The site on the putative protease YdeA posed a problem of mixed chemistry. The target's aromatic F126 and Y127 and its small A129 and A130 offered a largely nonpolar helical surface, while nearby lay the charged D77 and the backbone of a loop around A73. A binder covering both areas had to displace water from two very different kinds of surface.

Target sequence: MTGTTVHLAVYDTFADWEPGFATAHLNQQGHTVRTVGPTTGPVTTMGGTRVLPDLALDDLRPEDSALLVLTGASLWDTGDTLAPFARTARAFLDAGVPVAAICGATAGLAREGLLDDRVHTGAVSFYLAATGYAGGPHYTDADAVTDAGGPGAGALITAGPTEPVAFAREILGLLGVYGPQKLDAWYRLFHDSDASAYEVLQG

Starting nanobody, numbered sequentially along the chain rather than by an antibody scheme: QLQLVESGGGLVQAGGSMRLSCAASRNTEYYIVGWHRQAPGKQRELVAKIYLTKTEYADSVKGRFTISRDNTKNTVYLQMNSLKVEDTAVYYCAADDIQTALTYWGQGTQVTVSS

Predicted starting complex, target first:
Amino acid sequence: MTGTTVHLAVYDTFADWEPGFATAHLNQQGHTVRTVGPTTGPVTTMGGTRVLPDLALDDLRPEDSALLVLTGASLWDTGDTLAPFARTARAFLDAGVPVAAICGATAGLAREGLLDDRVHTGAVSFYLAATGYAGGPHYTDADAVTDAGGPGAGALITAGPTEPVAFAREILGLLGVYGPQKLDAWYRLFHDSDASAYEVLQG
Amino acid sequence: QLQLVESGGGLVQAGGSMRLSCAASRNTEYYIVGWHRQAPGKQRELVAKIYLTKTEYADSVKGRFTISRDNTKNTVYLQMNSLKVEDTAVYYCAADDIQTALTYWGQGTQVTVSS
């Protein structure tokens, strides 16, 4: 039936390869994907594509969203330019709404203290440690990981820079797009190019 | 694209000192910059790395080698003190851009430590 709205944060330099497996499959499977920029003005991706955001960050409310998706970008390493998106992620998690962050976005969450007591992965551990965050004991060397969180907190998905398929697997699972058997088959198909998984996914 | 050029290698006696330079074609402040080395017949190994103010060193060089950066010259240095014959290797500079998952390598500079 009708899905819920997933919000993809977009900003100059965002890594366009990171969200597409998730957003494409969500949009085709009963969810609505909307883009959220710093303003409604166009942004240019890392790959040079121009994206016109559906709404501005100041207009985004956690109660209107099922998930906030944050991608890597060169701007995560440029002062505090993207800090408003990390603060929005705090508001989401505090309201019980999930956040998914990949690559450099995990450093943005680290700087905001959002990884300090959550199980996570992300960019390499040395990169996250350089933020000075307290979350090092909770770092896991995994392609992607979901931390369900405590009572009242939103779930948190984190992933490494080269793991867009694992990132999508966690998102599709969290939002109930596939049950465990079909989700495994989806992952084997898109990550491993295992054509035998296609029959399982179709069934 | 980011280009890296190593310099400062050469012949040095055991116990001596040497400083390697890695000149970059642009600012590498937000790259993980590392020095690696490869001795004949051995695998390339990380020696030291720097990101912002954080540094890490291989156990075999701790206390003897220091990595540092001068962002005004786009240059990363490896100061090597108390050199040993086993430090003989080709030394490579590498810059990892975490956001793009790309690694840029220099061509290497030979360091030879004689007894």

All structures and outcomes described here were computed predictions, and none was tested in the laboratory.

At the start, the binder's I32 in CDR1 and K49, Y51, K54 and E56 in CDR2 gathered around target F126, while binder Y30, Y51 and Q99 hydrogen-bonded to target D77. Each step altered the current lead, the best design up to that point, and was judged against it.

## Step 1: I32L

Binder I32 in CDR1, which rested against target F126, became leucine. The change was predicted to diminish binding and was dropped. No reliable binding arrangement emerged, so it could only be inferred that moving the side chain's branch point spoiled the fit beside the ring.

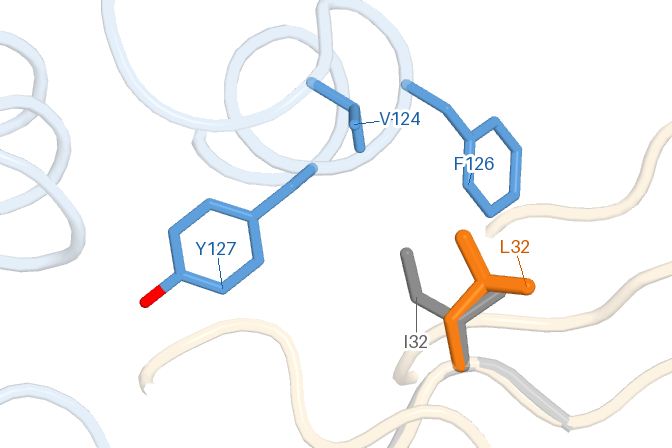
I32L is overlaid on the earlier design's pose, with the old side chain gray, the new one orange and target V124, F126 and Y127 blue. These views use one predicted model apiece and draw its polar contacts as dashes; the text follows the consensus of the predictions, so the two can differ.

## Step 2: Y51I

Isoleucine replaced binder Y51 in CDR2, which hydrogen-bonded to target D77 and lay against F126, Y127 and A130. This was predicted to boost binding, and the variant became the current lead.

I51 gave up the hydrogen bond but kept the nonpolar contacts. Binder L52 now reached target A130, and binder Q99 met target S74. A smaller aliphatic side chain probably let the surfaces settle together more comfortably.

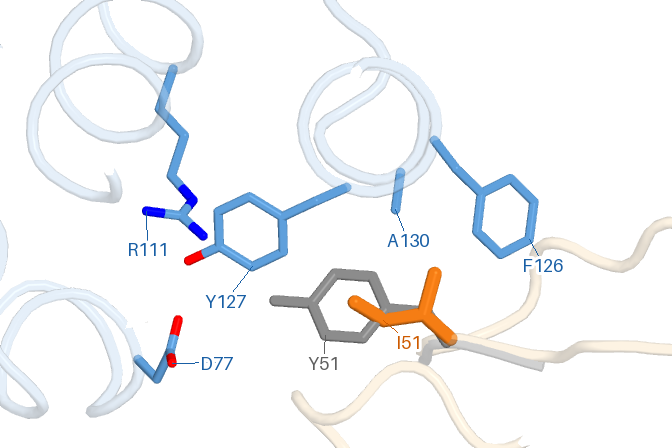
Y51I is shown among target D77, R111, F126, Y127 and A130.

## Step 3: Q99Y

Binder Q99 in CDR3 became tyrosine. The glutamine had hydrogen-bonded to the target's A73 and G104 backbone and to D77 and Y127, and also touched S74. Tyrosine was predicted to diminish binding sharply, so glutamine stayed.

The variant could not be placed with confidence. A rigid ring was probably too bulky here and unable to reproduce an amide's pattern of donors and acceptors.

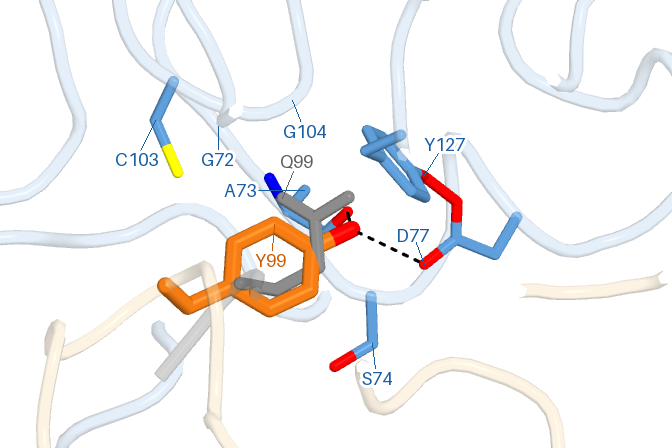
Q99Y appears with target A73, S74, D77, G104 and Y127.

## Step 4: I51V

Binder I51, in contact with target F126, Y127 and A130, was shortened to valine. The prediction was a boost to binding, and V51 entered the current lead.

Valine kept both aromatic partners but no longer reached target A130. The contacts did not explain the gain, though it was consistent with a compact nonpolar group suiting this position.

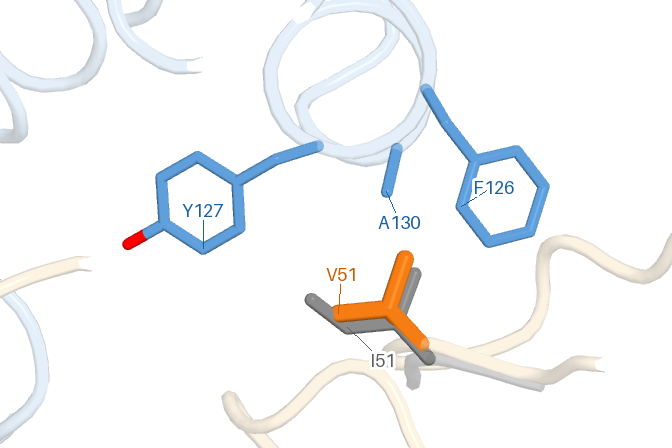
I51V is shown beside target F126, Y127 and A130.

## Step 5: E56I

Isoleucine took the place of binder E56, a CDR2 residue lying against target F126. It was predicted to diminish binding greatly and was not kept.

The modelled complex was too uncertain to yield contacts. Glutamate may have offered its methylene groups to the ring while keeping its charge in water, a dual role that a branched hydrocarbon could not fill.

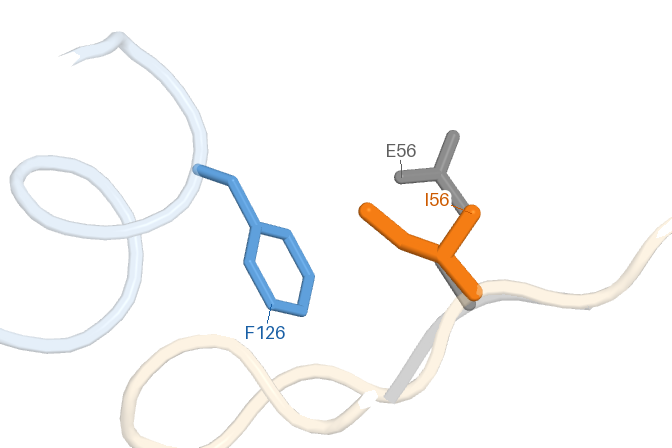
E56I is superimposed on the earlier design's pose beside target F126.

## Step 6: K54H

Binder K54 in CDR2, which lay across target F126, A129 and A130, became histidine. Predicted binding was essentially unchanged, and the current lead kept its lysine.

Histidine touched the same target residues. This suggested that covering the patch mattered more than carrying lysine's positive charge.

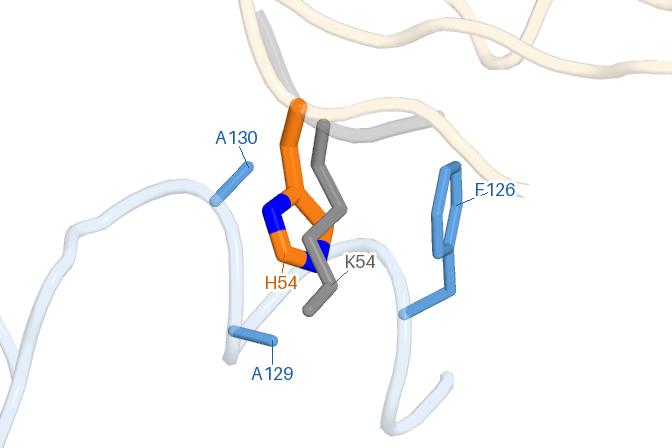
K54H is drawn with target F126, A129 and A130.

## Step 7: I98V

Binder I98 in CDR3, then touching target A123 and Y127, was trimmed to valine. Removing this one carbon was predicted to boost binding, and the change was carried forward.

V98 stayed against target Y127 and lost A123, while binder I32 gained a contact with target V124. The smaller residue may have allowed a subtle shift that brought CDR1 closer.

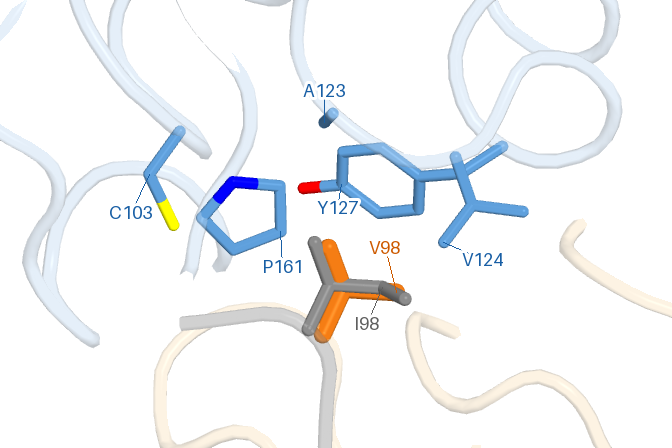
I98V is shown near target C103, A123, V124, Y127 and P161.

## Step 8: L52I

Binder L52 in CDR2, which leaned on target A130, was exchanged for its isomer isoleucine. The exchange was predicted to diminish binding severely, and leucine remained.

No dependable complex was obtained. Since size and hydrophobicity were nearly equal, shape was the likely cause: branching next to the backbone may have crowded the target or distorted the loop.

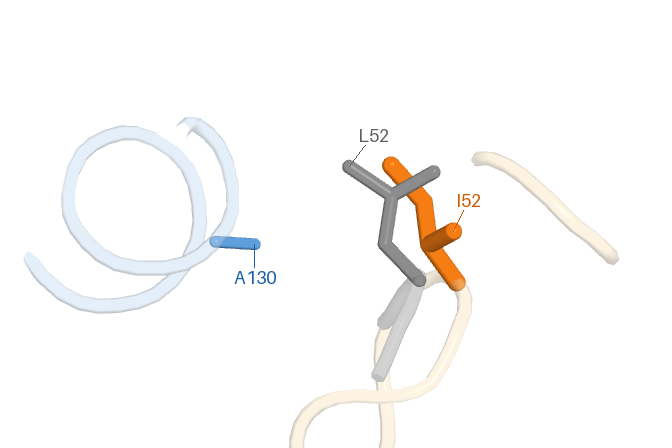
L52I appears next to target A130.

## Step 9: Q99E

Glutamate replaced binder Q99, which in the current lead hydrogen-bonded to the target's A73 backbone, D77 and Y127 and touched S74. This was predicted to diminish binding strongly and was discarded.

E99 hydrogen-bonded to the backbone of target A73 and G104 but lost the bonds to D77 and Y127, and its negative charge sat close to that of D77. Repulsion and the loss of the amide donor probably outweighed a new contact between binder Y30 and target Y127.

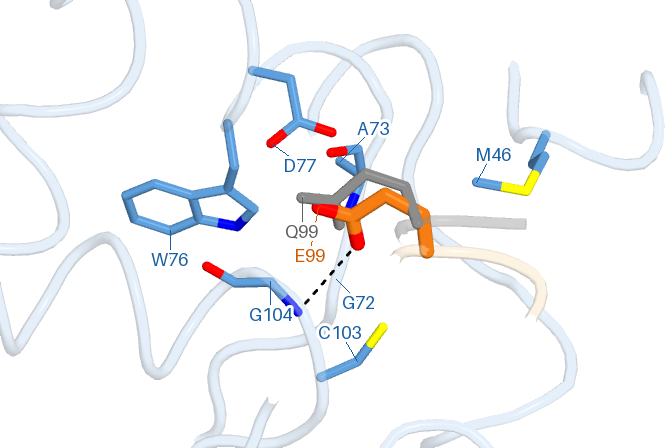
Q99E is shown among target M46, A73, W76, D77 and G104.

## Step 10: L52R + V98I + Q99E

Three binder residues changed together: L52, which touched target A130; V98, which touched target Y127; and Q99, which hydrogen-bonded to target A73, D77 and Y127. The combination was predicted to diminish binding greatly, leaving the current lead in place.

The binder's position became uncertain. Q99E had been unfavorable alone and V98I reversed an earlier gain, so the arginine's own effect could not be judged.

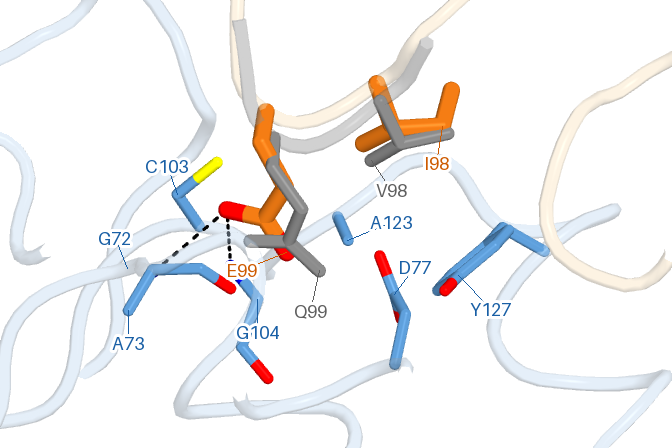
Q99E and V98I are drawn with target A73, D77, G104, A123 and Y127.

## Step 11: A101Q

Binder A101 in CDR3, which only grazed target T162, was enlarged to glutamine. The longer side chain was predicted to diminish binding steeply, and alanine was retained.

There was no trustworthy arrangement to show why. Alanine's slight contact may have concealed a shortage of room, or a role in shaping CDR3.

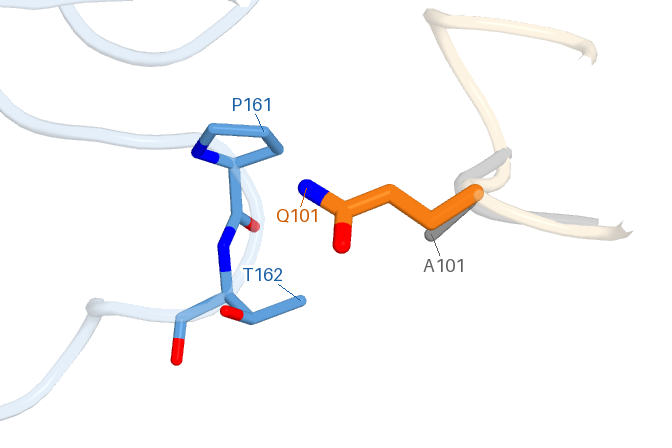
A101Q is overlaid on the earlier design's pose near target P161 and T162.

## Step 12: Y31L + V51I + K54L

Leucine replaced binder Y31 in CDR1, which had no consistent target partner. In CDR2, V51, against target F126 and Y127, returned to isoleucine, and K54, against target F126, A129 and A130, became leucine. Together these changes were predicted to boost binding, and all three entered the current lead.

Binder L31 made no lasting contact either, I51 regained target A130, and L54 kept lysine's partners. Binder Q99 lost its hydrogen bond to target D77. Leucine at 54 plausibly suited the nonpolar patch, but no single change could be credited, and valine had outperformed isoleucine at 51 when compared alone.

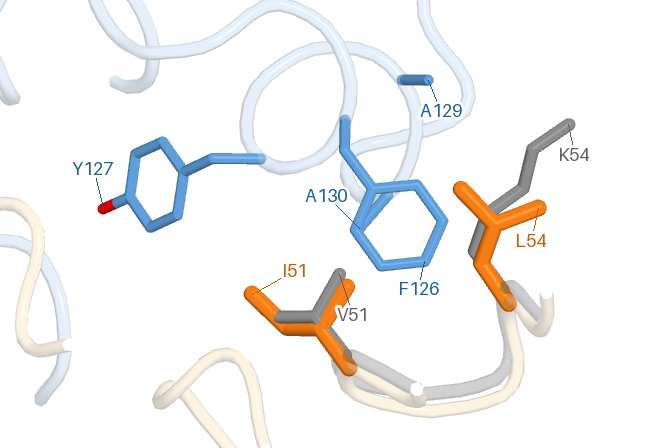
K54L and V51I are shown with target F126, Y127, A129 and A130.

## Step 13: I50N

Binder I50 in CDR2, in glancing contact with target F126, became asparagine. The change was predicted to diminish binding and was set aside.

N50 brushed the ring just as lightly, so the contacts offered no explanation. Isoleucine may have supported CDR2 from within the nanobody's own fold.

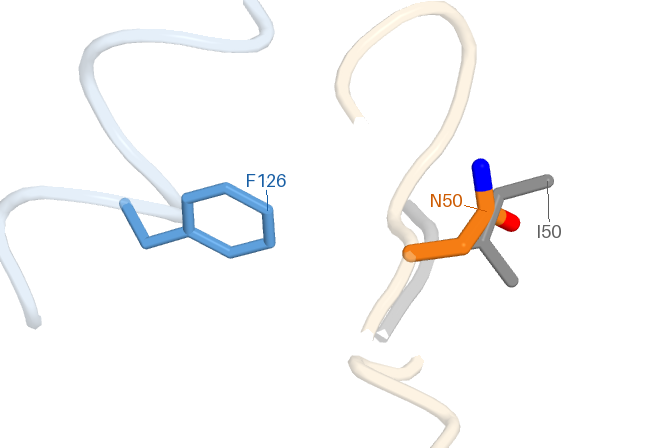
I50N appears beside target F126.

## Step 14: I51K

Lysine was substituted for binder I51, which sat against target F126, Y127 and A130. It was predicted to diminish binding drastically, and isoleucine stayed.

The variant found no well-defined seat on the target. A long, charged side chain would probably have had to shed water in this nonpolar setting with little compensation.

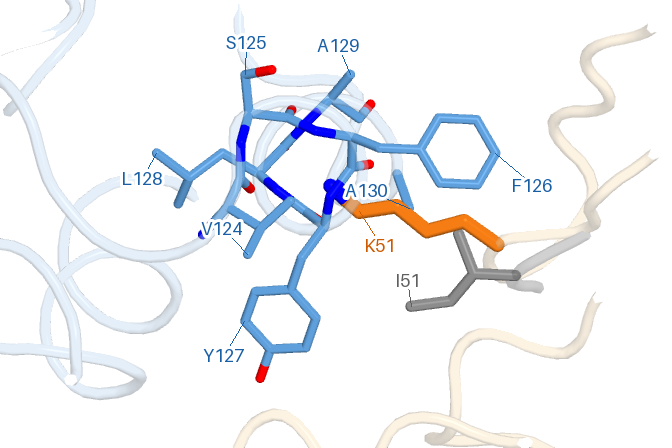
I51K is superimposed on the earlier design's pose along target V124 to A130.

## Step 15: L54D

Binder L54, covering target F126, A129 and A130, became aspartate. This was predicted to diminish binding by a wide margin, so leucine was kept.

D54 touched only target F126, and binder Q99 lost its contact with target S74. Lysine, histidine and leucine had all reached the two target alanines, whereas aspartate was probably too short and too strongly hydrated to cover them.

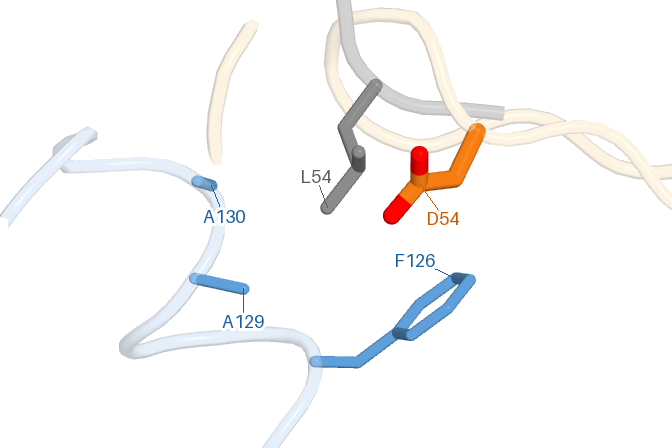
L54D is drawn beside target F126, A129 and A130.

## The resulting design

The best design came from step 12 and differed from the start by Y31L + Y51I + K54L + I98V. These changes were predicted to boost binding greatly overall, although the modelled interface carried only moderate confidence.

Final sequence: QLQLVESGGGLVQAGGSMRLSCAASRNTEYLIVGWHRQAPGKQRELVAKIILTLTEYADSVKGRFTISRDNTKNTVYLQMNSLKVEDTAVYYCAADDVQTALTYWGQGTQVTVSS

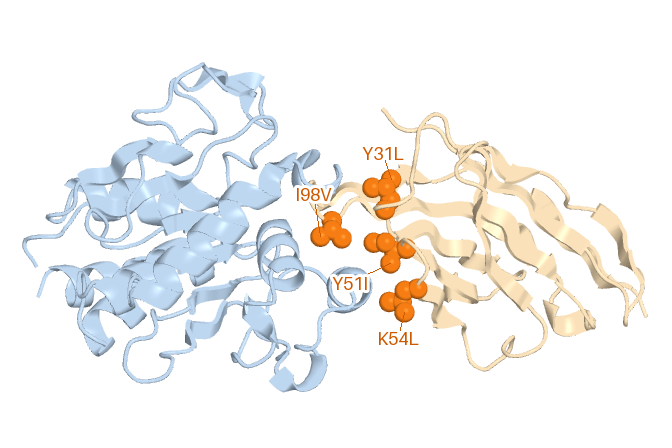
The whole final complex is shown with the target pale blue, the binder pale orange and the side chains that differ from the start as orange spheres.

## What the target favored

The predictions favored nonpolar cover for the target helix bearing F126, Y127, A129 and A130. On the binder, this meant valine or isoleucine at 51, leucine at 52, valine at 98, and a residue at 54 able to reach both alanines, as leucine did. Binder I32, K49 and E56 completed the surround of target F126, though K49 was never varied. In the polar area, the predictions favored glutamine at binder position 99, hydrogen-bonding to the target's A73 and G104 backbone and to Y127.

They disfavored lysine or a bulky ring at binder position 51, aspartate at 54, and an acid or a ring at 99 beside target D77. Hydrophobicity alone was not enough, since swapping isomers at binder positions 32 or 52, or placing isoleucine at 56, diminished predicted binding. Even binder positions with little target contact had preferences: nonpolar isoleucine over asparagine at 50, and small alanine over glutamine at 101.